User: The target is excinuclease ABC subunit A from Neisseria, possibly a single domain of it, and the binder is a nanobody.

Target sequence: MGEGRKINNKGKNEAYMCSASAALNSKEAHEVLNPAIKVSYGSTGNQTLVSRQVANAVRKTPDETCQRAFLSAVKRFQSSAVKQNAKSVRLVSYFDKQTKGGSEYECHIGTWNSRVVLKGSLH

Starting binder: QVQLVESGGGVVQPGRSLRLSCAASGFTDDTLLIGWYRQAPGKQRELVASIEIIFGDTNYADSVKGRFTISRDNSKNTMYLQMNSLKPEDTAVYYCATLTDNERSGGFYDHWGQGTQVTVSS

Folding the sequences together gives this model.
């Protein structure tokens, strides 16, 4: 688990702020991410893409489902980097079209799925 | 641009099996989840089974656990629902659906097939 903390959400989904570094340094990240594409979190370059990802939430802790959704988004950015012959990606949180800098990502958990939205640039 | 076509429905006796197929014109890089929904007359559409694309995790409604299996054939852009030990309560129109990377989706499936009828009766 990262250093995630629950935030107020009056909708039907619970919301959390989670540690990007905890997810990126996790055992699961080492298993699924492409080591050839460097990932930096906290700021982006000028030309950005957005990735919205989900993960199965049923019978998972908030940490588990949020980390999966985050890593899925990172993986999608790494795939884009490969297609563009880039060697790194720079990512930030972008939930509800709001850039939130720093070391956290925002995760919303519904009945079946968690959701994470990242914005990123390829380098 | 994704088009989904279900097949494999029919009329069967209780206890028998059916295999539903969902052929896609092309799952795209922005496909996040694939699932099967069903809707019985007079009832709301309900999620039956889902599979996430990146990690391959599956989930099932309690009413079908142990009887239904969702799977994919990546080489054919096809998803399946194996339905064993069918019961009259499984009678419904079954829909294949996808959730794509779409800021308006809010976590709700946004592409649907036309449905295939499954009827379980003696």
């Amino acid at each position: 688990m990262g250093e995630g903390r629950k935030i107020n959400n009056k909708g039907k989904n619970e919301a959390y702020m989670c540690s990007a570094s905890a997810a990126l340094n996790s055992k699961e990240a080492h298993e699924v991410l492409n080591p050839a594409i460097k990932v930096s979190y906290g700021s982006t370059g000028n030309q950005t893409l957005v990735s919205r990802q989900v993960a199965n939430a049923v019978r998972k802790t908030p940490d588990e489902t949020c980390q999966r959704a985050f890593l899925s988004a990172v993986k999608r950015f790494q795939s884009s980097a490969v297609k563009q012959n880039a060697k790194s990606v720079r990512l930030v949180s972008y939930f509800d079209k709001q850039t939130k800098g720093g070391s956290e990502y925002e995760c919303h958990i519904g009945t079946w799925n968690s959701r994470v939205v990242l914005k990123g640039s390829l380098h | 641009q994704v088009q989904l076509v279900e097949s494999g429905g029919g009329v069967v006796q209780p206890g028998r099996s059916l295999r539903l197929s969902c052929a896609a014109s092309g799952f795209t890089d922005d496909t996040l989840l694939i699932g099967w929904y069903r809707q019985a007359p007079g009832k709301q559409r309900e999620l039956v089974a889902s599979i996430e694309i990146i990690f391959g995790d599956t989930n099932y409604a309690d009413s079908v656990k142990g009887r239904f299996t969702i799977s994919r054939d990546n080489s054919k852009n096809t998803m399946y629902l194996q339905m064993n030990s069918l019961k009259p309560e499984d009678t419904a129109v079954y829909y294949c659906a996808t959730l794509t990377d779409n800021e308006r989706s809010g976590g709700f499936y946004d592409h649907w097939g036309q449905g295939t009828q499954v009827t379980v009766s003696s």

How does the starting design sit?

Reply: Every structure and binding effect here is computed, not measured. Numbering runs sequentially along each chain, without an antibody scheme.

The binder's L32 and L33 in CDR1 and L99 in CDR3 gather around V54 on a target strand. In CDR2, I54 and F55 lean against the target's helices, while D57 forms salt bridges with target K60 and R68. In CDR3, D101 and E103 pair with target R52, and framework L47 rests on target W112.

User: After I53W+F55D, does the binder hold the target more or less tightly?

Reply: Apparently neither; predicted binding is about the same, so the starting design remains the current lead. Binder position 53 has no lasting contact with either side chain. F55 lies against target E28, V32 and R68, whereas D55 hydrogen-bonds to target S72. The binder shifts, losing CDR1 links to target R76 and K83 but bringing its L33 and Y37 onto target W112, which may compensate.

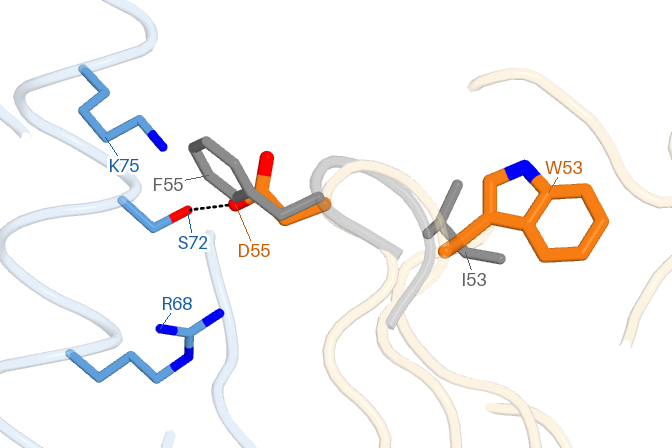
I53W+F55D near target R68, S72 and K75, with the old binder laid onto the new pose, old side chains gray, new ones orange and target residues blue. The close-ups each come from a single predicted structure, whose polar contacts are dashed; the text goes by what most predictions agree on, which may be fewer bonds.

User: Would L32I+E52P hurt how the binder sticks?

Reply: No, it is predicted to help, and both changes are kept. I32 covers target Q53 and V54 as leucine does. P52 gives up the glutamate's hydrogen bond to the target's N56 backbone and only grazes the strand. Proline may steady CDR2 or spare it the cost of burying a charge, but neither change can be credited alone.

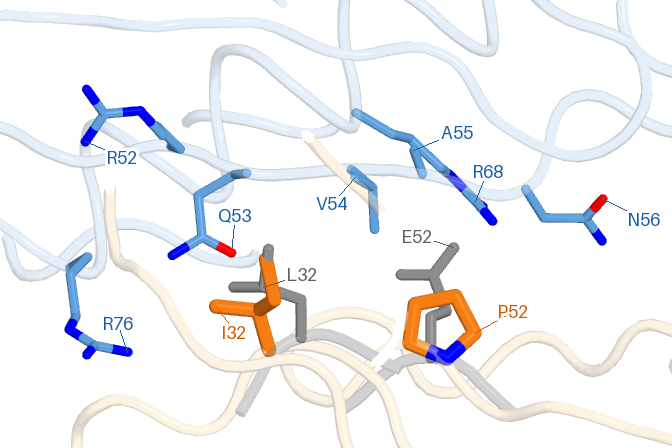
L32I+E52P beside the target stretch from R52 to N56.

User: Does L33I+I54T lose or gain affinity relative to the current lead?

Reply: Neither, by the prediction, so it is set aside. I33 still meets target V54. T54 loses the isoleucine's contact with target K75 but stays on target S72 and adds a hydrogen bond there, plausibly an even trade.

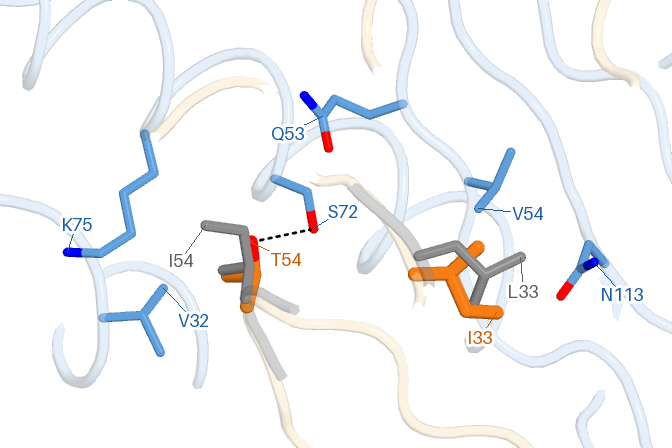
L33I+I54T with target V54, S72 and K75.

User: With D101N+Y109F, is binding tighter or looser?

Reply: Tighter, as modelled, and this mutant becomes the current lead. D101 hydrogen-bonds to target S51 and the R52 backbone, while N101 bonds to the backbones of target V50 and R52. An amide can both donate and accept hydrogen bonds, which may suit an exposed strand. Neither ring at binder position 109 makes a stable contact here, though that change could still contribute.

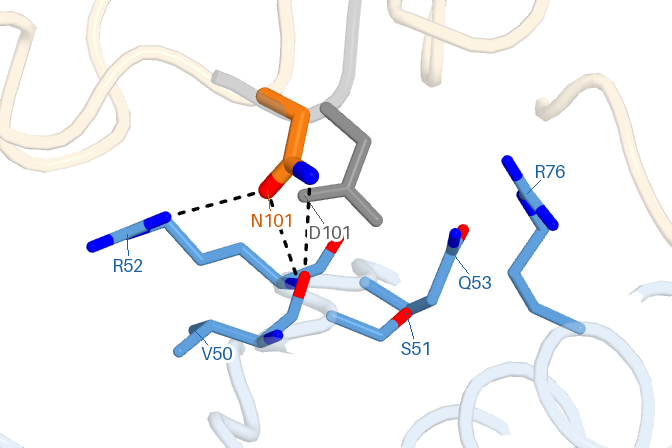
D101N with target V50, S51 and R52.

User: Would I32L+E103S weaken the hold?

Reply: Yes, it is predicted to hurt badly, leaving no reliable placement for the binder. In the current lead, I32 lies on target R52 and Q53, and E103 rests against target K97 and forms a salt bridge with R52. Since the starting design accommodates L32, the missing negative charge is the likelier cause.

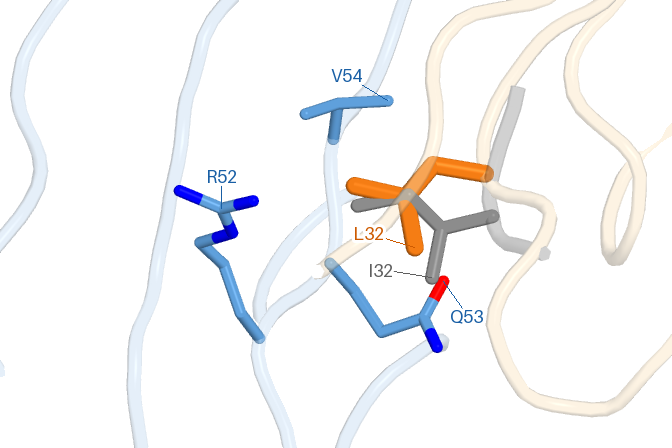
I32L with target R52, Q53 and V54.

User: Is affinity gained or lost with L33Q+N101L?

Reply: Much of the predicted affinity is lost, and the binding position becomes uncertain. Glutamine puts a polar group where L33 meets target V54, and leucine cannot reproduce N101's side-chain hydrogen bonds to the target backbone. Either could be responsible.

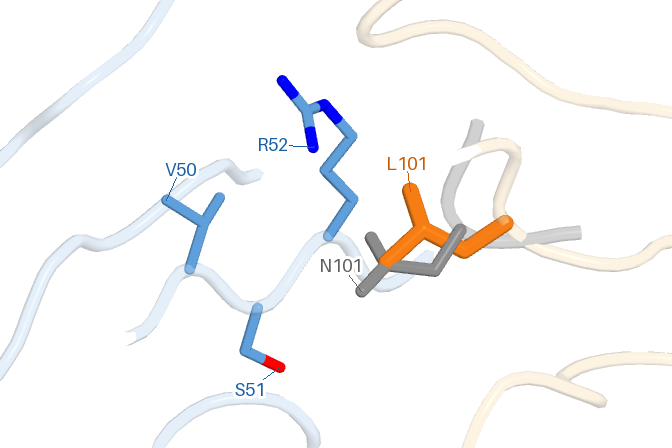
N101L with target V50, S51 and R52.

User: After I32Y+D57Y, does it bind more or less strongly?

Reply: Far less strongly, the prediction suggests, with no trustworthy pose. D57Y removes the charge that pairs with target K60 and R68, and I32Y puts a bulky ring where isoleucine fits against target R52 and Q53. This mutant cannot separate lost attraction from possible crowding.

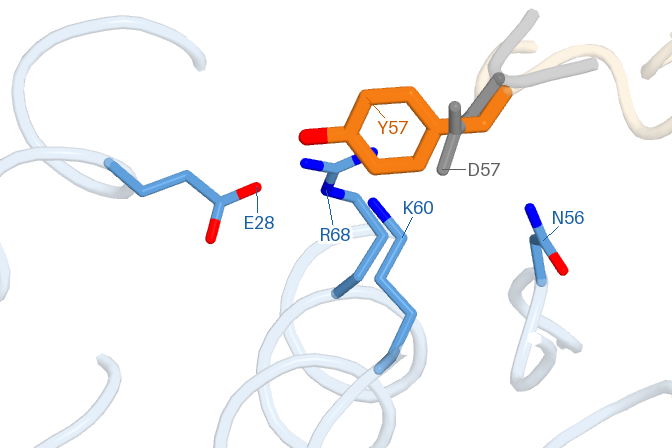
D57Y near target K60 and R68, with the mutant laid onto the earlier design's pose.

User: Would F55Y+E103Y harm binding?

Reply: Yes, a large loss is expected. In the current lead, F55 nestles among target V32, R68, L71, S72 and K75. Y55 hydrogen-bonds to target E28 and leaves the last three. Y103 touches target V50, R52, K97 and V117 but cannot form the glutamate's salt bridge with R52. The new contacts apparently fail to replace the helix packing, the charge pair or both.

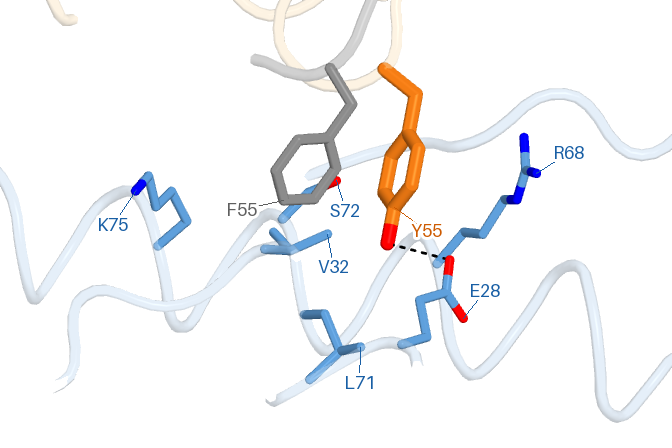
F55Y among target E28, V32, R68, L71, S72 and K75.

User: Does D57A raise or lower affinity?

Reply: It lowers predicted affinity sharply, and no dependable pose emerges. Alanine cannot make the salt bridges to target K60 and R68. As a lone change, it suggests that this aspartate anchors CDR2, and that its removal could be enough to explain I32Y+D57Y.

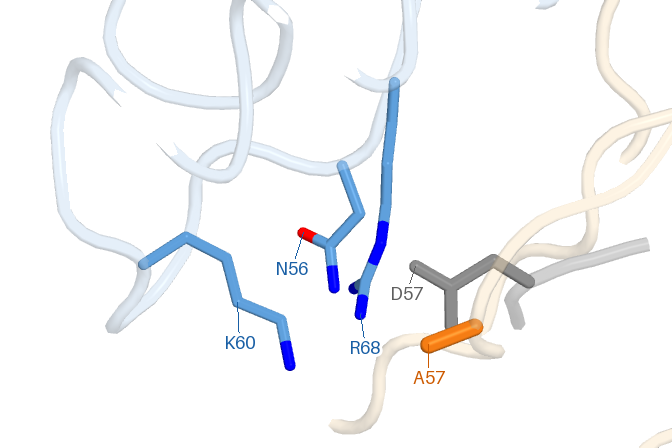
D57A with target N56, K60 and R68.

User: After I54R+F55Y, is the grip stronger or weaker?

Reply: Much weaker in the prediction, with the binder's placement unresolved. I54 lies against target S72, K75 and R76, so arginine there may be repelled by two positive neighbors. F55Y now appears in two heavily weakened mutants, however, and could share the blame.

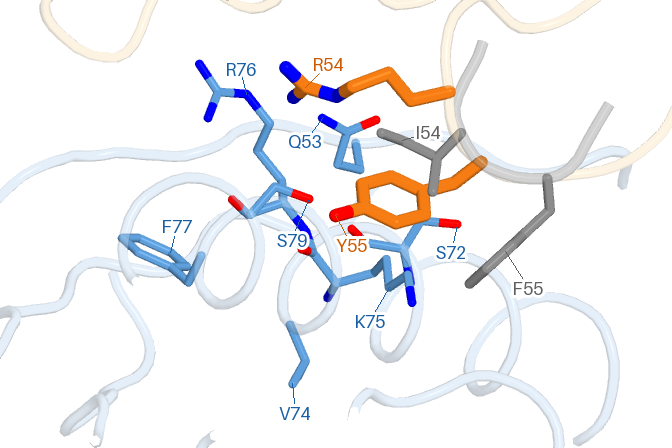
I54R+F55Y near target S72, K75 and R76, with the mutant laid onto the earlier design's pose.

User: Would L99V hurt?

Reply: Yes, it is predicted to hurt a great deal. L99 only brushes target V54, and the shorter valine brushes target N113 instead. The binder's N101 also loses its hydrogen bond to the target's V50 backbone. These small differences do not readily explain so large a drop.

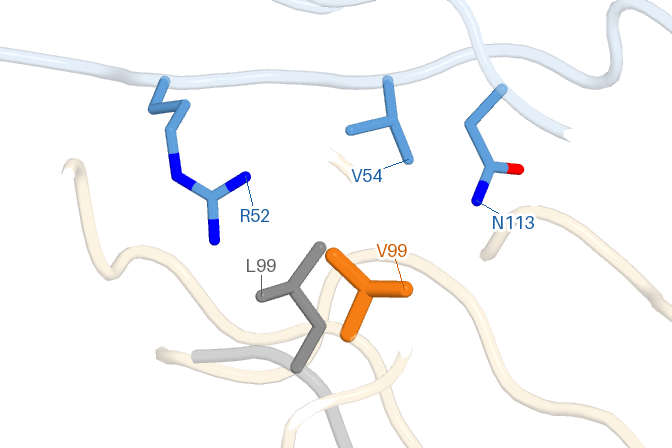
L99V with target R52, V54 and N113.

User: Does I32R gain or lose against the current lead?

Reply: It loses predicted affinity. Arginine trades the packing on target R52 and Q53 for a hydrogen bond to Q53, and brings its positive charge near target R76. The binder shifts, parting its L33 from target V54, F55 from target S72 and T58 from target N56. Repulsion and extra length are both plausible causes.

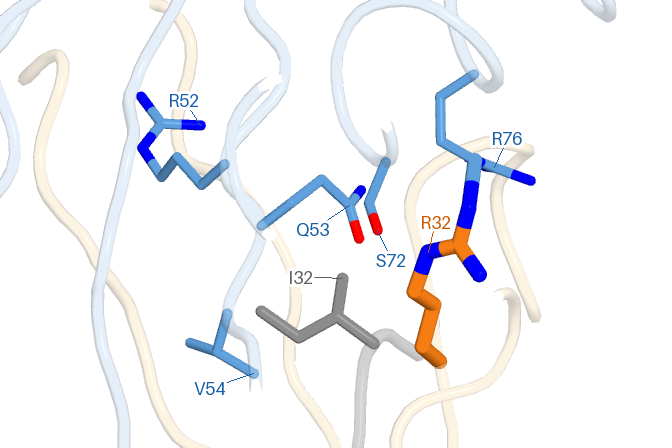
I32R with target R52, Q53, V54 and R76.

User: With L33A, does the binder hold on more or less tightly?

Reply: More tightly, as computed, and the change is carried forward. L33 touches target V54, whereas A33 touches target W112. The binder's I32 and P52 now settle on V54, and its S50 reaches W112, so the smaller side chain may let the surfaces close up. Binder N101 loses its bond to target V50 here too, which suggests that bond is dispensable.

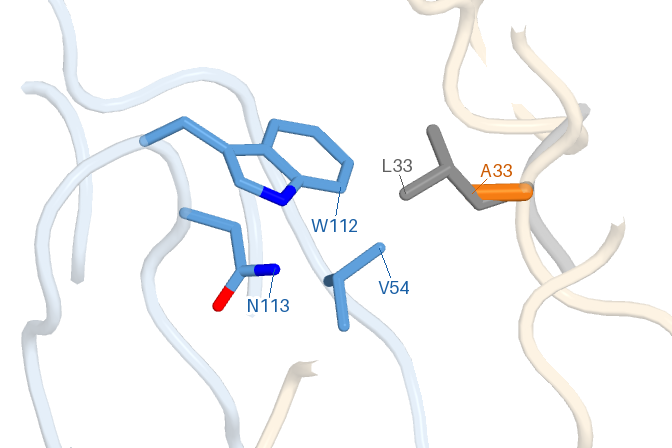
L33A with target V54, W112 and N113.

User: Would T31I make it stick less well?

Reply: No, it is expected to help, and it joins the current lead. Neither side chain keeps a contact with the target. The salt bridge to target R76 passes from binder D29 to D30, hinting at an adjustment of CDR1, but the contacts give no clear reason for the gain.

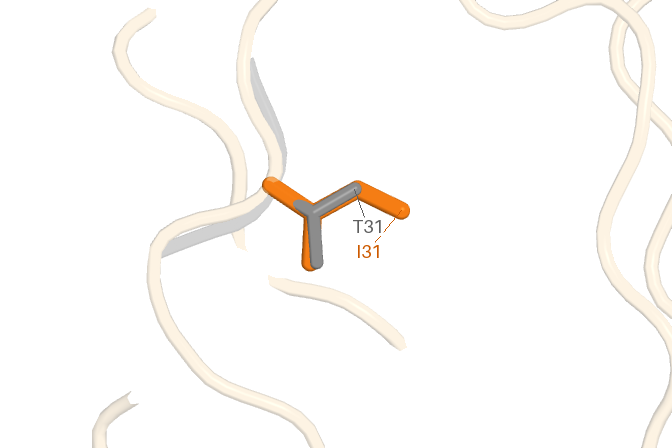
T31I, with no target residue close enough to be drawn.

User: Does affinity rise or fall with F55G+F109Y?

Reply: Predicted affinity falls steeply. Glycine gives up all of F55's packing on the target helices. F109 rests on target W112 in the current lead, and Y109 does not keep that contact. The binder moves, gaining contacts with target F95 and elsewhere but losing CDR1 contacts with target R52, Q53 and R76. Losing the F55 ring may contribute, but I53W+F55D tolerates that loss in a shifted pose, so glycine's flexibility or F109Y may matter too.

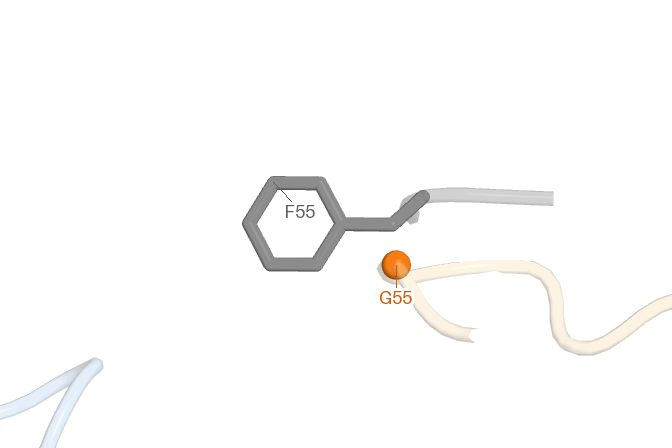
F55G, with the old binder laid onto the new pose and no target residue close enough to be drawn.

User: After N59F, is binding stronger or weaker?

Reply: Apparently neither; modelled binding holds level, so N59 stays. Both side chains rest on target V58, and the larger ring finds no additional partner.

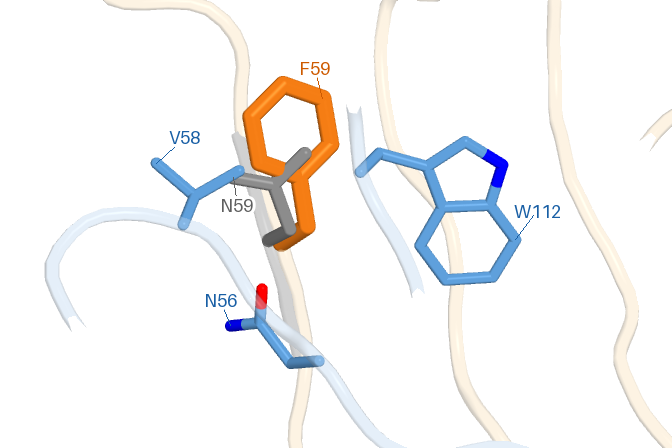
N59F with target N56, V58 and W112.

User: Would S50Y+N59L impair binding?

Reply: Yes, it is predicted to. S50 sits against target W112, while Y50 hydrogen-bonds to target N113 instead. L59 keeps target V58 and adds W112. The binder gains links to target K60 and V50, but its A33 leaves W112, I54 leaves target Q53, and E103 loses a bond to the target's D96 backbone. Since position 59 tolerates phenylalanine, crowding by Y50 is the likelier explanation.

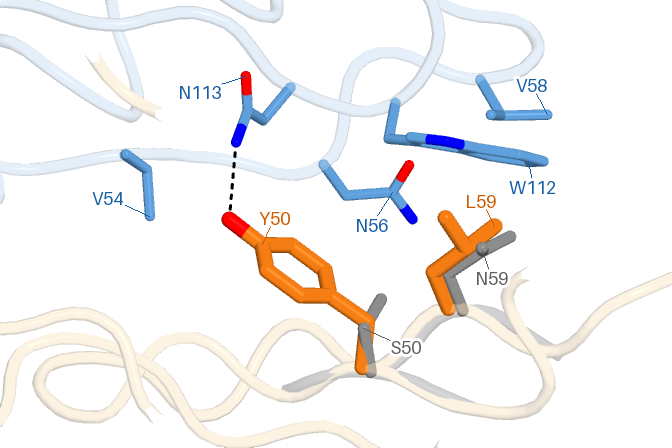
S50Y+N59L with target V58, W112 and N113.

User: Which design comes out best overall?

Reply: The one carrying T31I+L32I+L33A+E52P+D101N+Y109F. It is predicted to bind far better than the start, with a confidently modelled interface.

Final binder: QVQLVESGGGVVQPGRSLRLSCAASGFTDDIIAIGWYRQAPGKQRELVASIPIIFGDTNYADSVKGRFTISRDNSKNTMYLQMNSLKPEDTAVYYCATLTNNERSGGFFDHWGQGTQVTVSS

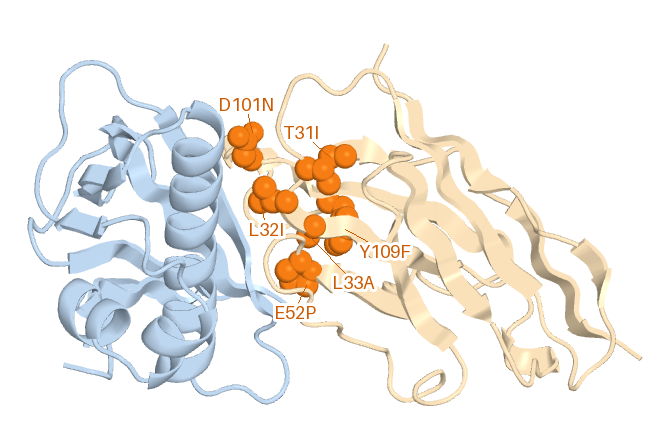
The whole final complex, with the target pale blue, the binder pale orange and side chains that differ from the start as orange spheres.

User: What does this target want from a binder?

Reply: The predictions favor acidic side chains facing the target's arginines: binder D57 at R68, E103 near R52 and D30 at R76. Only D57 has the support of a single change.

Around target V54 and W112, they favor a close, mostly nonpolar fit from binder I32, L47, P52, L99 and F109, with small residues at 33 and 50. On the target helices, they favor binder F55 beside isoleucine or threonine at 54. Binder I31 seems to help indirectly, N101 is favored as part of a pair, and position 59 has some latitude.

They argue against removing the binder's D57, shortening L99 or putting arginine at 32. Less certainly, because these changes come in pairs, they also disfavor arginine at 54, tyrosine or glycine at 55, bulk at 50, glutamine at 33, leucine at 101 and loss of the acid at 103.